The target was a DUF2017 family protein from a Microthrixaceae bacterium.

Target sequence: MSAPIRRDGDAYVVELDPSMVAVIEGLCGEMETLLRDGSPLTERLFPPPYGDDDERNEGYAVLAGSELTENRLAALETVRGVLRTGRADEEEFQAWMRSLNDMRLVLGTMMGLTDEDPGVPRRPEHEQAHQVYEFLGAALEMTVMTIAGDMDEGGSRGGA

Starting antibody Fv, numbered sequentially along each chain: VH: EVQLLESGGGLVQPGGSLRLSCAASGFISSSSGMTWVRQAPGKGLEWVSSILRSGDLTYYADSVKGRFTISRDNSKNTLYLQMNSLRAEDTAVYYCAKNPGLLLSGYEEPLWGRGTLVTVSS VL: DIQMTQSPSSLSASVGDRVTITCRASQSSFSSFNWYQQKPGKAPKLLIYAASSLQSGVPSRFSGSGSGTDFTLTISSLQPEDFATYYCQQDYYPIYTFGQGTKLEIK

Predicted structure:
Amino acid sequence: MSAPIRRDGDAYVVELDPSMVAVIEGLCGEMETLLRDGSPLTERLFPPPYGDDDERNEGYAVLAGSELTENRLAALETVRGVLRTGRADEEEFQAWMRSLNDMRLVLGTMMGLTDEDPGVPRRPEHEQAHQVYEFLGAALEMTVMTIAGDMDEGGSRGGA
Amino acid sequence: EVQLLESGGGLVQPGGSLRLSCAASGFISSSSGMTWVRQAPGKGLEWVSSILRSGDLTYYADSVKGRFTISRDNSKNTLYLQMNSLRAEDTAVYYCAKNPGLLLSGYEEPLWGRGTLVTVSS
Amino acid sequence: DIQMTQSPSSLSASVGDRVTITCRASQSSFSSFNWYQQKPGKAPKLLIYAASSLQSGVPSRFSGSGSGTDFTLTISSLQPEDFATYYCQQDYYPIYTFGQGTKLEIK
Repeated sequence: MSAPIRRDGDAYVVELDPSMVAVIEGLCGEMETLLRDGSPLTERLFPPPYGDDDERNEGYAVLAGSELTENRLAALETVRGVLRTGRADEEEFQAWMRSLNDMRLVLGTMMGLTDEDPGVPRRPEHEQAHQVYEFLGAALEMTVMTIAGDMDEGGSRGGA
Repeated sequence: EVQLLESGGGLVQPGGSLRLSCAASGFISSSSGMTWVRQAPGKGLEWVSSILRSGDLTYYADSVKGRFTISRDNSKNTLYLQMNSLRAEDTAVYYCAKNPGLLLSGYEEPLWGRGTLVTVSS
Repeated sequence: DIQMTQSPSSLSASVGDRVTITCRASQSSFSSFNWYQQKPGKAPKLLIYAASSLQSGVPSRFSGSGSGTDFTLTISSLQPEDFATYYCQQDYYPIYTFGQGTKLEIK
């Protein structure tokens, strides 16, 4: 059985079941709204490039903010195309990877998850979002491994 | 205030066609996925078809694939179900429903219409 | 496709009884797992969402539990108005998947 996210010749294949396609497609729309509205939920997508230098970080945000947002919006459109066709070239697959990561970060921010406190008990109102967060983590890992070649031919095949 | 209202049901002969409408009010229907669910007399609920938020992706139960087409008109805030090649087993009350926006907007209660009856009979 | 197997198909019980209805999904889903009540001639009414969260206006005698593939609806002390058909459901598009229903009748 072929992996759902894999390389096929010069292209990448994304073959997800319909419920997964619908989840990611729905997130594309919700992400677009959050990005256009400048929601605090998207703050982790734009980490300050100059550490604690508030003046430089503020200047960067003014100069680059709308372009960074437009780049993310364009990547979401690429994701919708990948969901429709099930295929991506290398540039499209990079946009796919970035967008899956962005969605995961926004979901984590919404649920209050942090790297330092991964054992926080789930709140019932976040159960579906948490399941999607875990799925996106798995899909992202498959995407990364496919880029690195691990998903295509990784490991021993002879051991049967 | 927020509601879904189905219309277009009625009596139709086997092999005939019918178009159901579902008018949304109090919310923008294109901001969420929309679904048709049916219930034959005395039977359980059966999913029929869904249209995703974008409108480019549509899904159908195996029992209706190739015969039914889901669509929507965003200018009228209305969801449609075109039903062709109707069969007696398509006889049911047809409900439209708004899929909840569960992920980033938090949970929203699913919204159901009151249903419209389709009877397929000679 | 995810299939939902609901048990039992029908159940006779008396007022005051504790009733348990179970539902098994053929595989895990990212969809919310919900329970609906339906009375004849009416649209389904949501009781439980996200497996265990009680919908506003629903009496506290209703509760839900479960995760993954196995889910349970419990009515702690059955009331006359609870005689209805109950459906489990995964409600995240594009595919709504319903259990076949459990008809709860007066004994």

All structures and binding effects were computed rather than measured.

If VH S105N and VL S29T, A51I and S53W were made together, binding would probably be severely compromised. In CDR-H3, VH S105 had formed a backbone hydrogen bond with target E30, while VL S29 only grazed target Q131 and the two CDR-L2 positions had no steady contact. The variant could not be placed reliably, so the cause remained unclear.

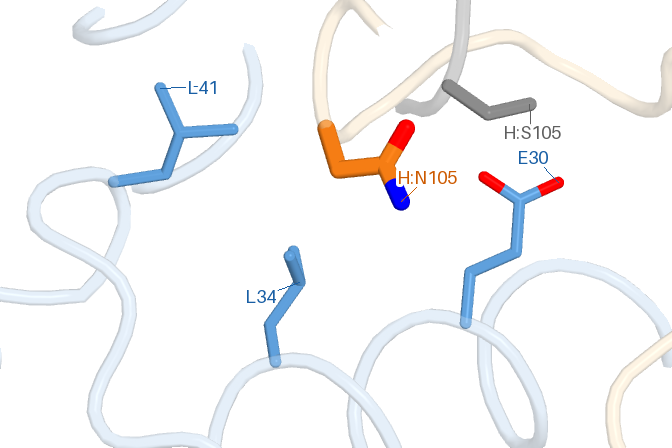
VH S105N with target E30, L34 and L41, showing the old side chain in gray, the new one in orange and target residues in blue. Here and below, any dashes link polar atoms that lie close in one sampled model; the discussion ignores those that don't recur across predictions.

Next came VH L102M with VL S29V. The pair was predicted to hurt binding badly. VH L102 had rested against target Q128, and a flexible methionine may have supported that contact less well than branched leucine. With no dependable pose, this could not be separated from the VL substitution.

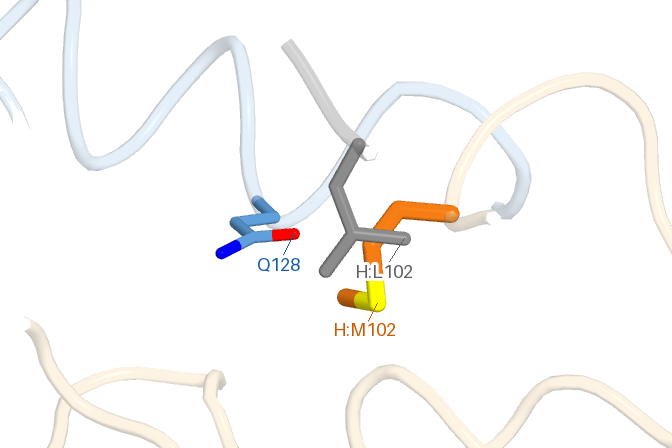
VH L102M with target Q128, the variant laid onto the parent's pose.

The combination of VH L52M and L102M with VL S32E and Y92R weakened predicted binding. VH L52 had contacted target A22 and E25, VL Y92 had covered target V23 and Q128, and the other two positions also bordered that glutamine. New charges beside a partly nonpolar patch may have been costly, although the modelled arrangement was uncertain.

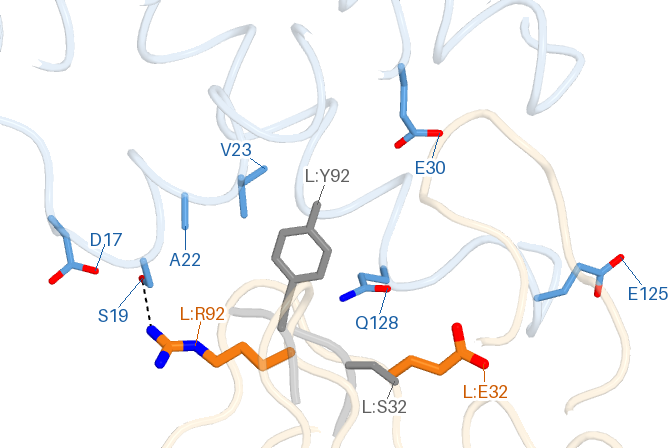
VL Y92R and S32E with target S19, A22, V23, E125 and Q128.

The variant with VH L57I and Y59D plus VL Y92F and Y93G was modelled as a much poorer binder. VH Y59 had lain against target P18, and VL Y93 against target A22. Removing both rings plausibly cost nonpolar contact along this helix, but no trustworthy complex emerged to confirm it.

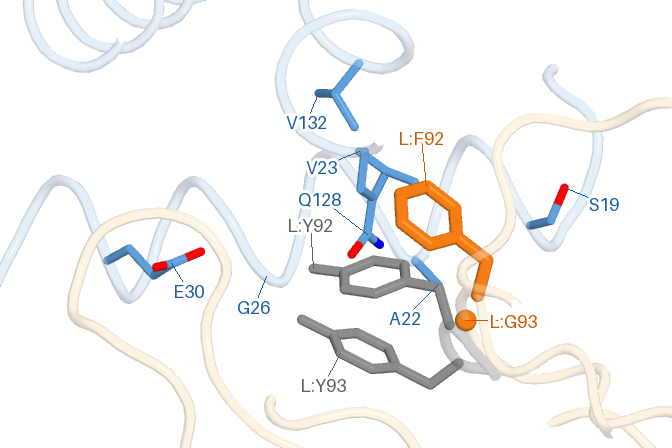
VL Y92F and Y93G with target S19, A22, V23 and Q128.

With VH L103G and VL F30I, F33L and Y92D, binding would probably be far weaker. VH L103 had sat among target L27, Q128, A129 and V132, and VL F30 among target M20, V23, Q131, V132 and F135. The pose was unresolved, but shrinking both side chains could have left these largely hydrophobic patches poorly filled.

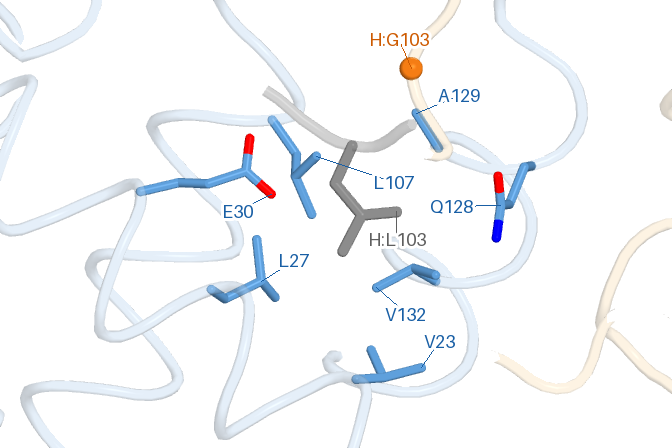
VH L103G with target L27, Q128, A129 and V132, the variant laid onto the parent's pose.

The next variant combined VH S54E with VL S32N, S52Y and Y93Q. It was expected to hurt binding. VH S54 had shared a backbone hydrogen bond with target E25, so glutamate there risked charge repulsion, and VL Y93Q removed the ring beside target A22. Placement was too uncertain to test either explanation. The starting design remained the parent sequence.

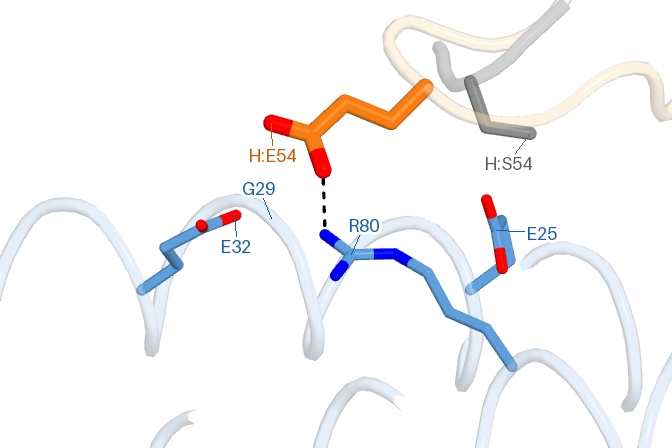
VH S54E with target E25, G29, E32 and R80.

The VH G101F and VL S29F substitutions helped predicted binding. VH G101 had made no steady contact, whereas phenylalanine lay across target V23, G26 and L27, where the target glycine presumably left room for a ring. VL position 29 went from brushing target Q131 to leaning on target M20. VL F30 gained a backbone hydrogen bond to target Q131, while VL P94 left target P18. Added hydrophobic burial was a plausible explanation, though neither substitution was isolated. Both entered the parent sequence.

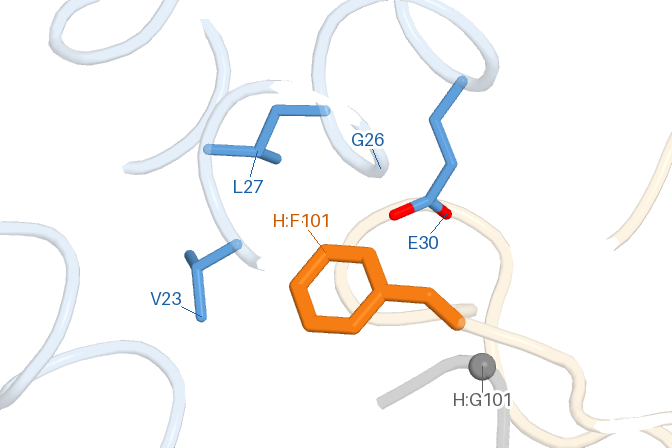
VH G101F with target V23, G26, L27 and E30.

The variant carrying VH L52K and VL Y92F behaved computationally as a severely compromised binder, without a reliable pose. Lysine might have complemented target E25, but it also put a charge where leucine had covered target A22. VL Y92, now beside target S19, lost its hydroxyl. Either change could have been responsible.

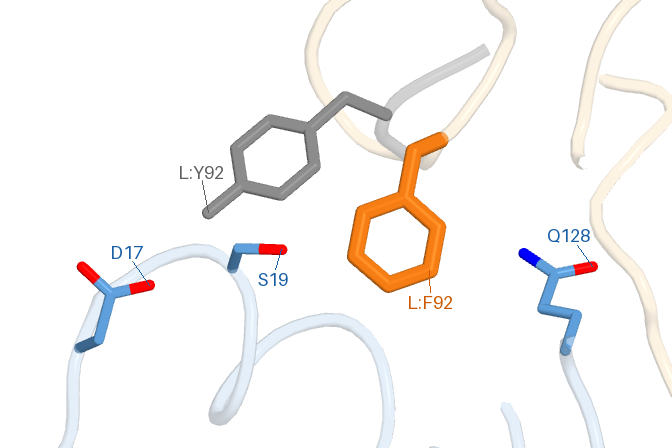
VL Y92F with target D17, S19 and Q128, the variant laid onto the parent's pose.

If VH D56Y, L102F and L103F were combined with VL Y93L, binding would probably suffer greatly. In the parent sequence, VH D56 formed a salt bridge with target R84, which tyrosine could not keep. VH L103 fitted among target L27, L107, Q128, A129 and V132, where added rings may have been too bulky. The new contacts could not be established.

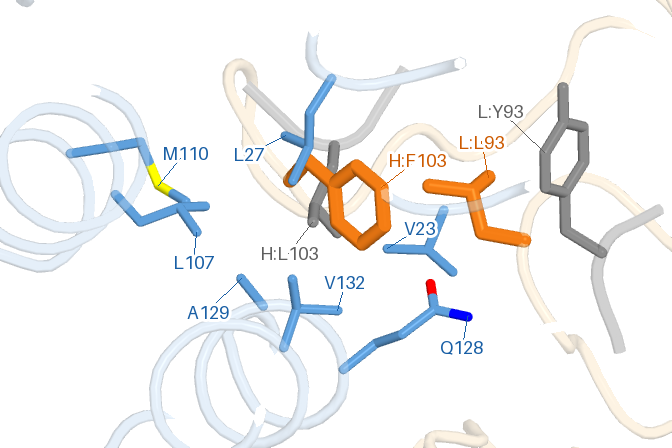
VH L103F and VL Y93L with target V23, L27, L107, A129 and V132.

VH S105R and E108Y were examined next. Together they were predicted to help binding greatly. VH position 105 exchanged its hydrogen bonding with target E30 for a bond to target Q128. VH E108 had lacked a steady partner, but tyrosine met target T33 and hydrogen-bonded to target D37. Removing an acid and adding a base may also have suited this acidic helix.

The pose shifted as well. VH L102 took over the site around target A129 and V132 from VH L103, which now reached target M31, L34 and V106. VH L104 left target L27 and V106 and lay along target E30, T33 and L34. VH R53 gained a salt bridge to target E77 and contact with target R80, and VH F101 gained a backbone hydrogen bond to target E30. The benefit may have come from this whole rearrangement, and the variant became the parent sequence.

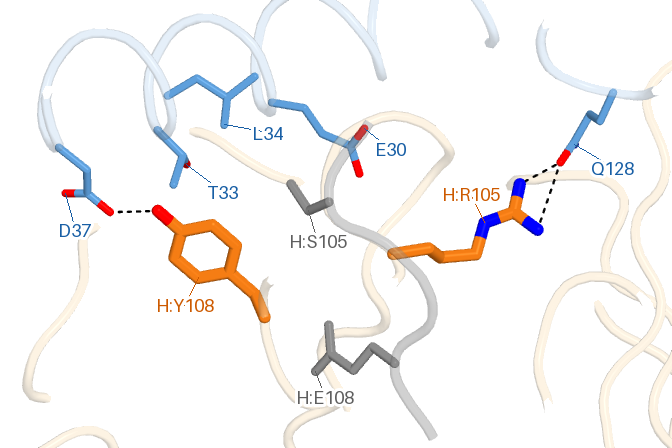
VH S105R and E108Y with target E30, T33, L34, D37 and Q128.

The VH Y108D and VL F29A substitutions sharply reduced predicted binding. They removed one ring from target T33 and D37 and another from target M20 and Q131. An aspartate facing target D37 would probably be repelled, although no credible pose supported that inference.

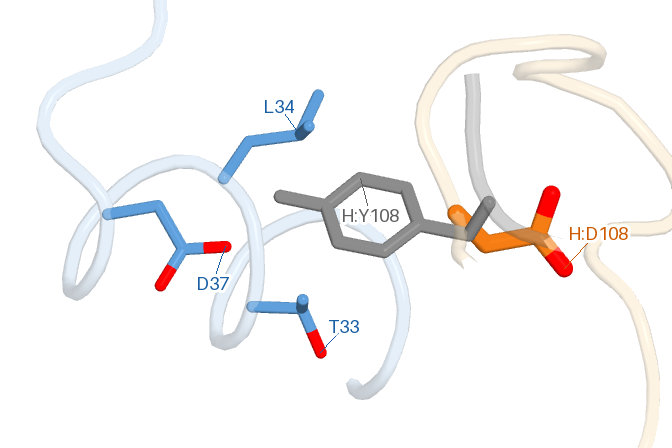
VH Y108D with target T33, L34 and D37.

Variant VH S54R with L102V was modelled as a far weaker binder. VH S54 had touched target E25, but arginine found no steady partner. VH L102 had filled the site lined by target L27, L107, Q128, A129 and V132, whereas valine only skimmed target E30, perhaps being too short. The pose moved, and VH R53 lost its salt bridge to target E77.

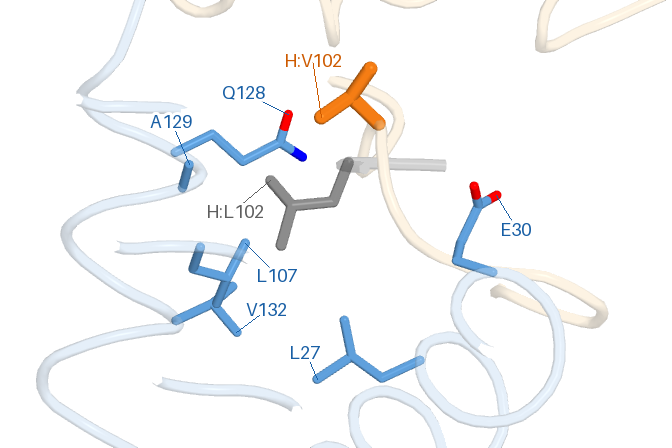
VH L102V with target L27, E30, L107, Q128, A129 and V132.

If VH R53S and L103P were made with VL S31G and S32Y, binding would probably be compromised. Serine at VH 53 still hydrogen-bonded to target E25 but gave up salt bridges to target E32 and E77. Proline, which has no amide hydrogen, lost the backbone bond from VH 103 to target E30 and touched only target L27. In the shifted pose both new VL residues engaged target Q128, apparently without making up the loss.

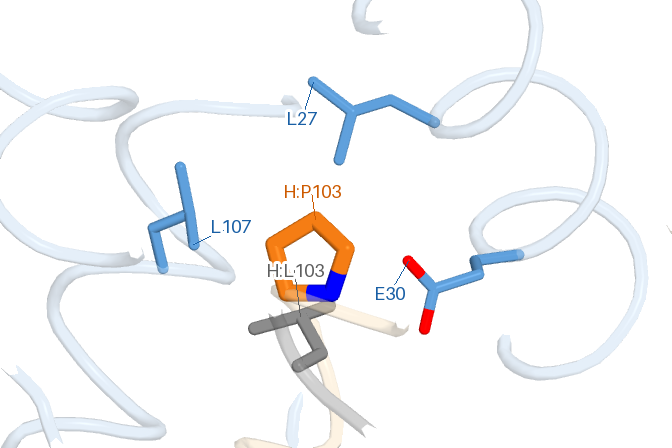
VH L103P with target L27, E30 and L107, the parent laid onto the new pose.

The following variant paired VH S54L with Y107M. It was predicted to hurt binding severely. VH position 54 moved from target E25 to target R80, while methionine failed to keep the tyrosine's contact with target L41. VH R53 also lost target E77, and VH F101 lost target V23 and G26, suggesting disruption beyond the substituted sites.

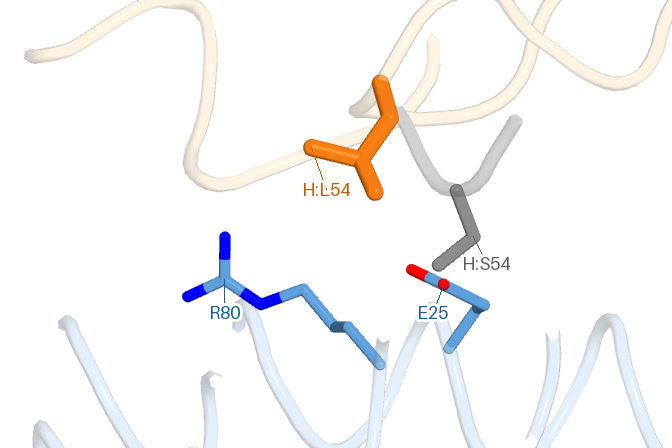
VH S54L with target E25 and R80, the parent laid onto the new pose.

The VH R53W and L104Y substitutions greatly weakened computed binding. Tryptophan lay against target G29, E32 and R80 but could not replace the arginine's salt bridges. Tyrosine reached target M110 instead of E30, T33 and L34, and both it and VH F101 lost backbone bonds to target E30. The larger rings seemed to gain contact at the expense of polar pairing.

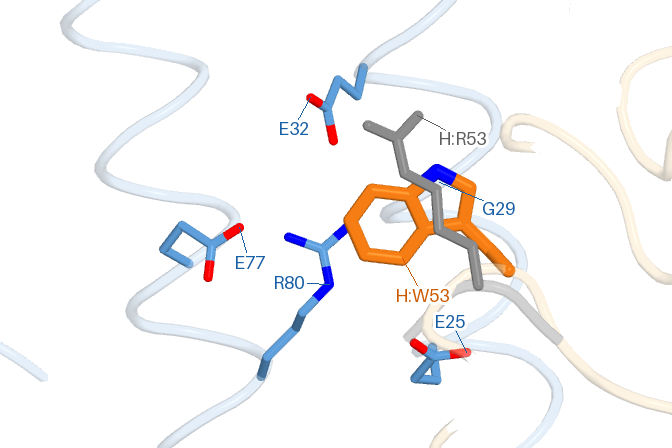
VH R53W with target E25, G29, E32, E77 and R80, the parent laid onto the new pose.

The variant with VH S30D and N99Y plus VL F29S and F33L behaved as an improved binder in the prediction and was kept. Restoring serine at VL 29 gave up target M20 and left only a glancing contact with target Q131. The other three positions had no steady target contact before or after, and VH F101 lost its packing against target E30 while keeping the backbone bond. These contacts did not explain the gain.

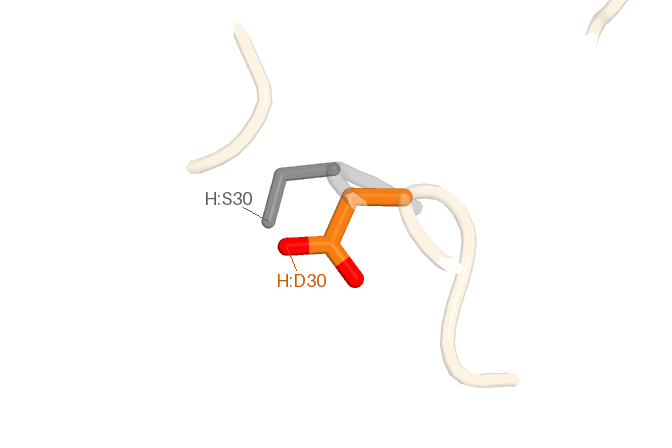
VH S30D, with no target residue close enough to be drawn.

This variant was the best overall and was predicted to bind far better than the start, with a confidently modelled interface. It carried VH S30D, N99Y, G101F, S105R and E108Y, together with VL F33L.

Final sequence: VH: EVQLLESGGGLVQPGGSLRLSCAASGFISDSSGMTWVRQAPGKGLEWVSSILRSGDLTYYADSVKGRFTISRDNSKNTLYLQMNSLRAEDTAVYYCAKYPFLLLRGYYEPLWGRGTLVTVSS VL: DIQMTQSPSSLSASVGDRVTITCRASQSSFSSLNWYQQKPGKAPKLLIYAASSLQSGVPSRFSGSGSGTDFTLTISSLQPEDFATYYCQQDYYPIYTFGQGTKLEIK

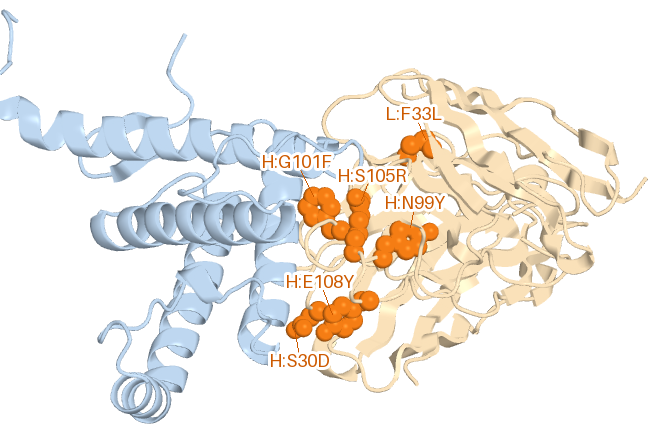
The final complex, with the target pale blue, the binder pale orange and side chains that differ from the start as orange spheres.

The predictions favored a hydrophobic CDR-H3 anchored by backbone hydrogen bonds to target E30. That meant a ring at VH 101 over target V23, G26 and L27, and leucines at VH 102 to 104 spanning the surface from target L34 to V132. They also favored arginine at VH 105 toward target Q128, and tyrosines at VH 107 and 108 toward target L41, T33 and D37. Around this core, the preferred design kept nonpolar VH L52 and aromatic VL Y93 on target A22, positive VH R53 by target E77, and aromatic VL F30 against target M20, V132 and F135. A ring at VL 29 appeared dispensable.

The predictions disfavored variants that shortened or enlarged the CDR-H3 leucines, replaced VH L52, R53 or the small VH S54, or placed acids near target E25 or D37. Because every variant combined substitutions, these preferences for individual positions remained inferences.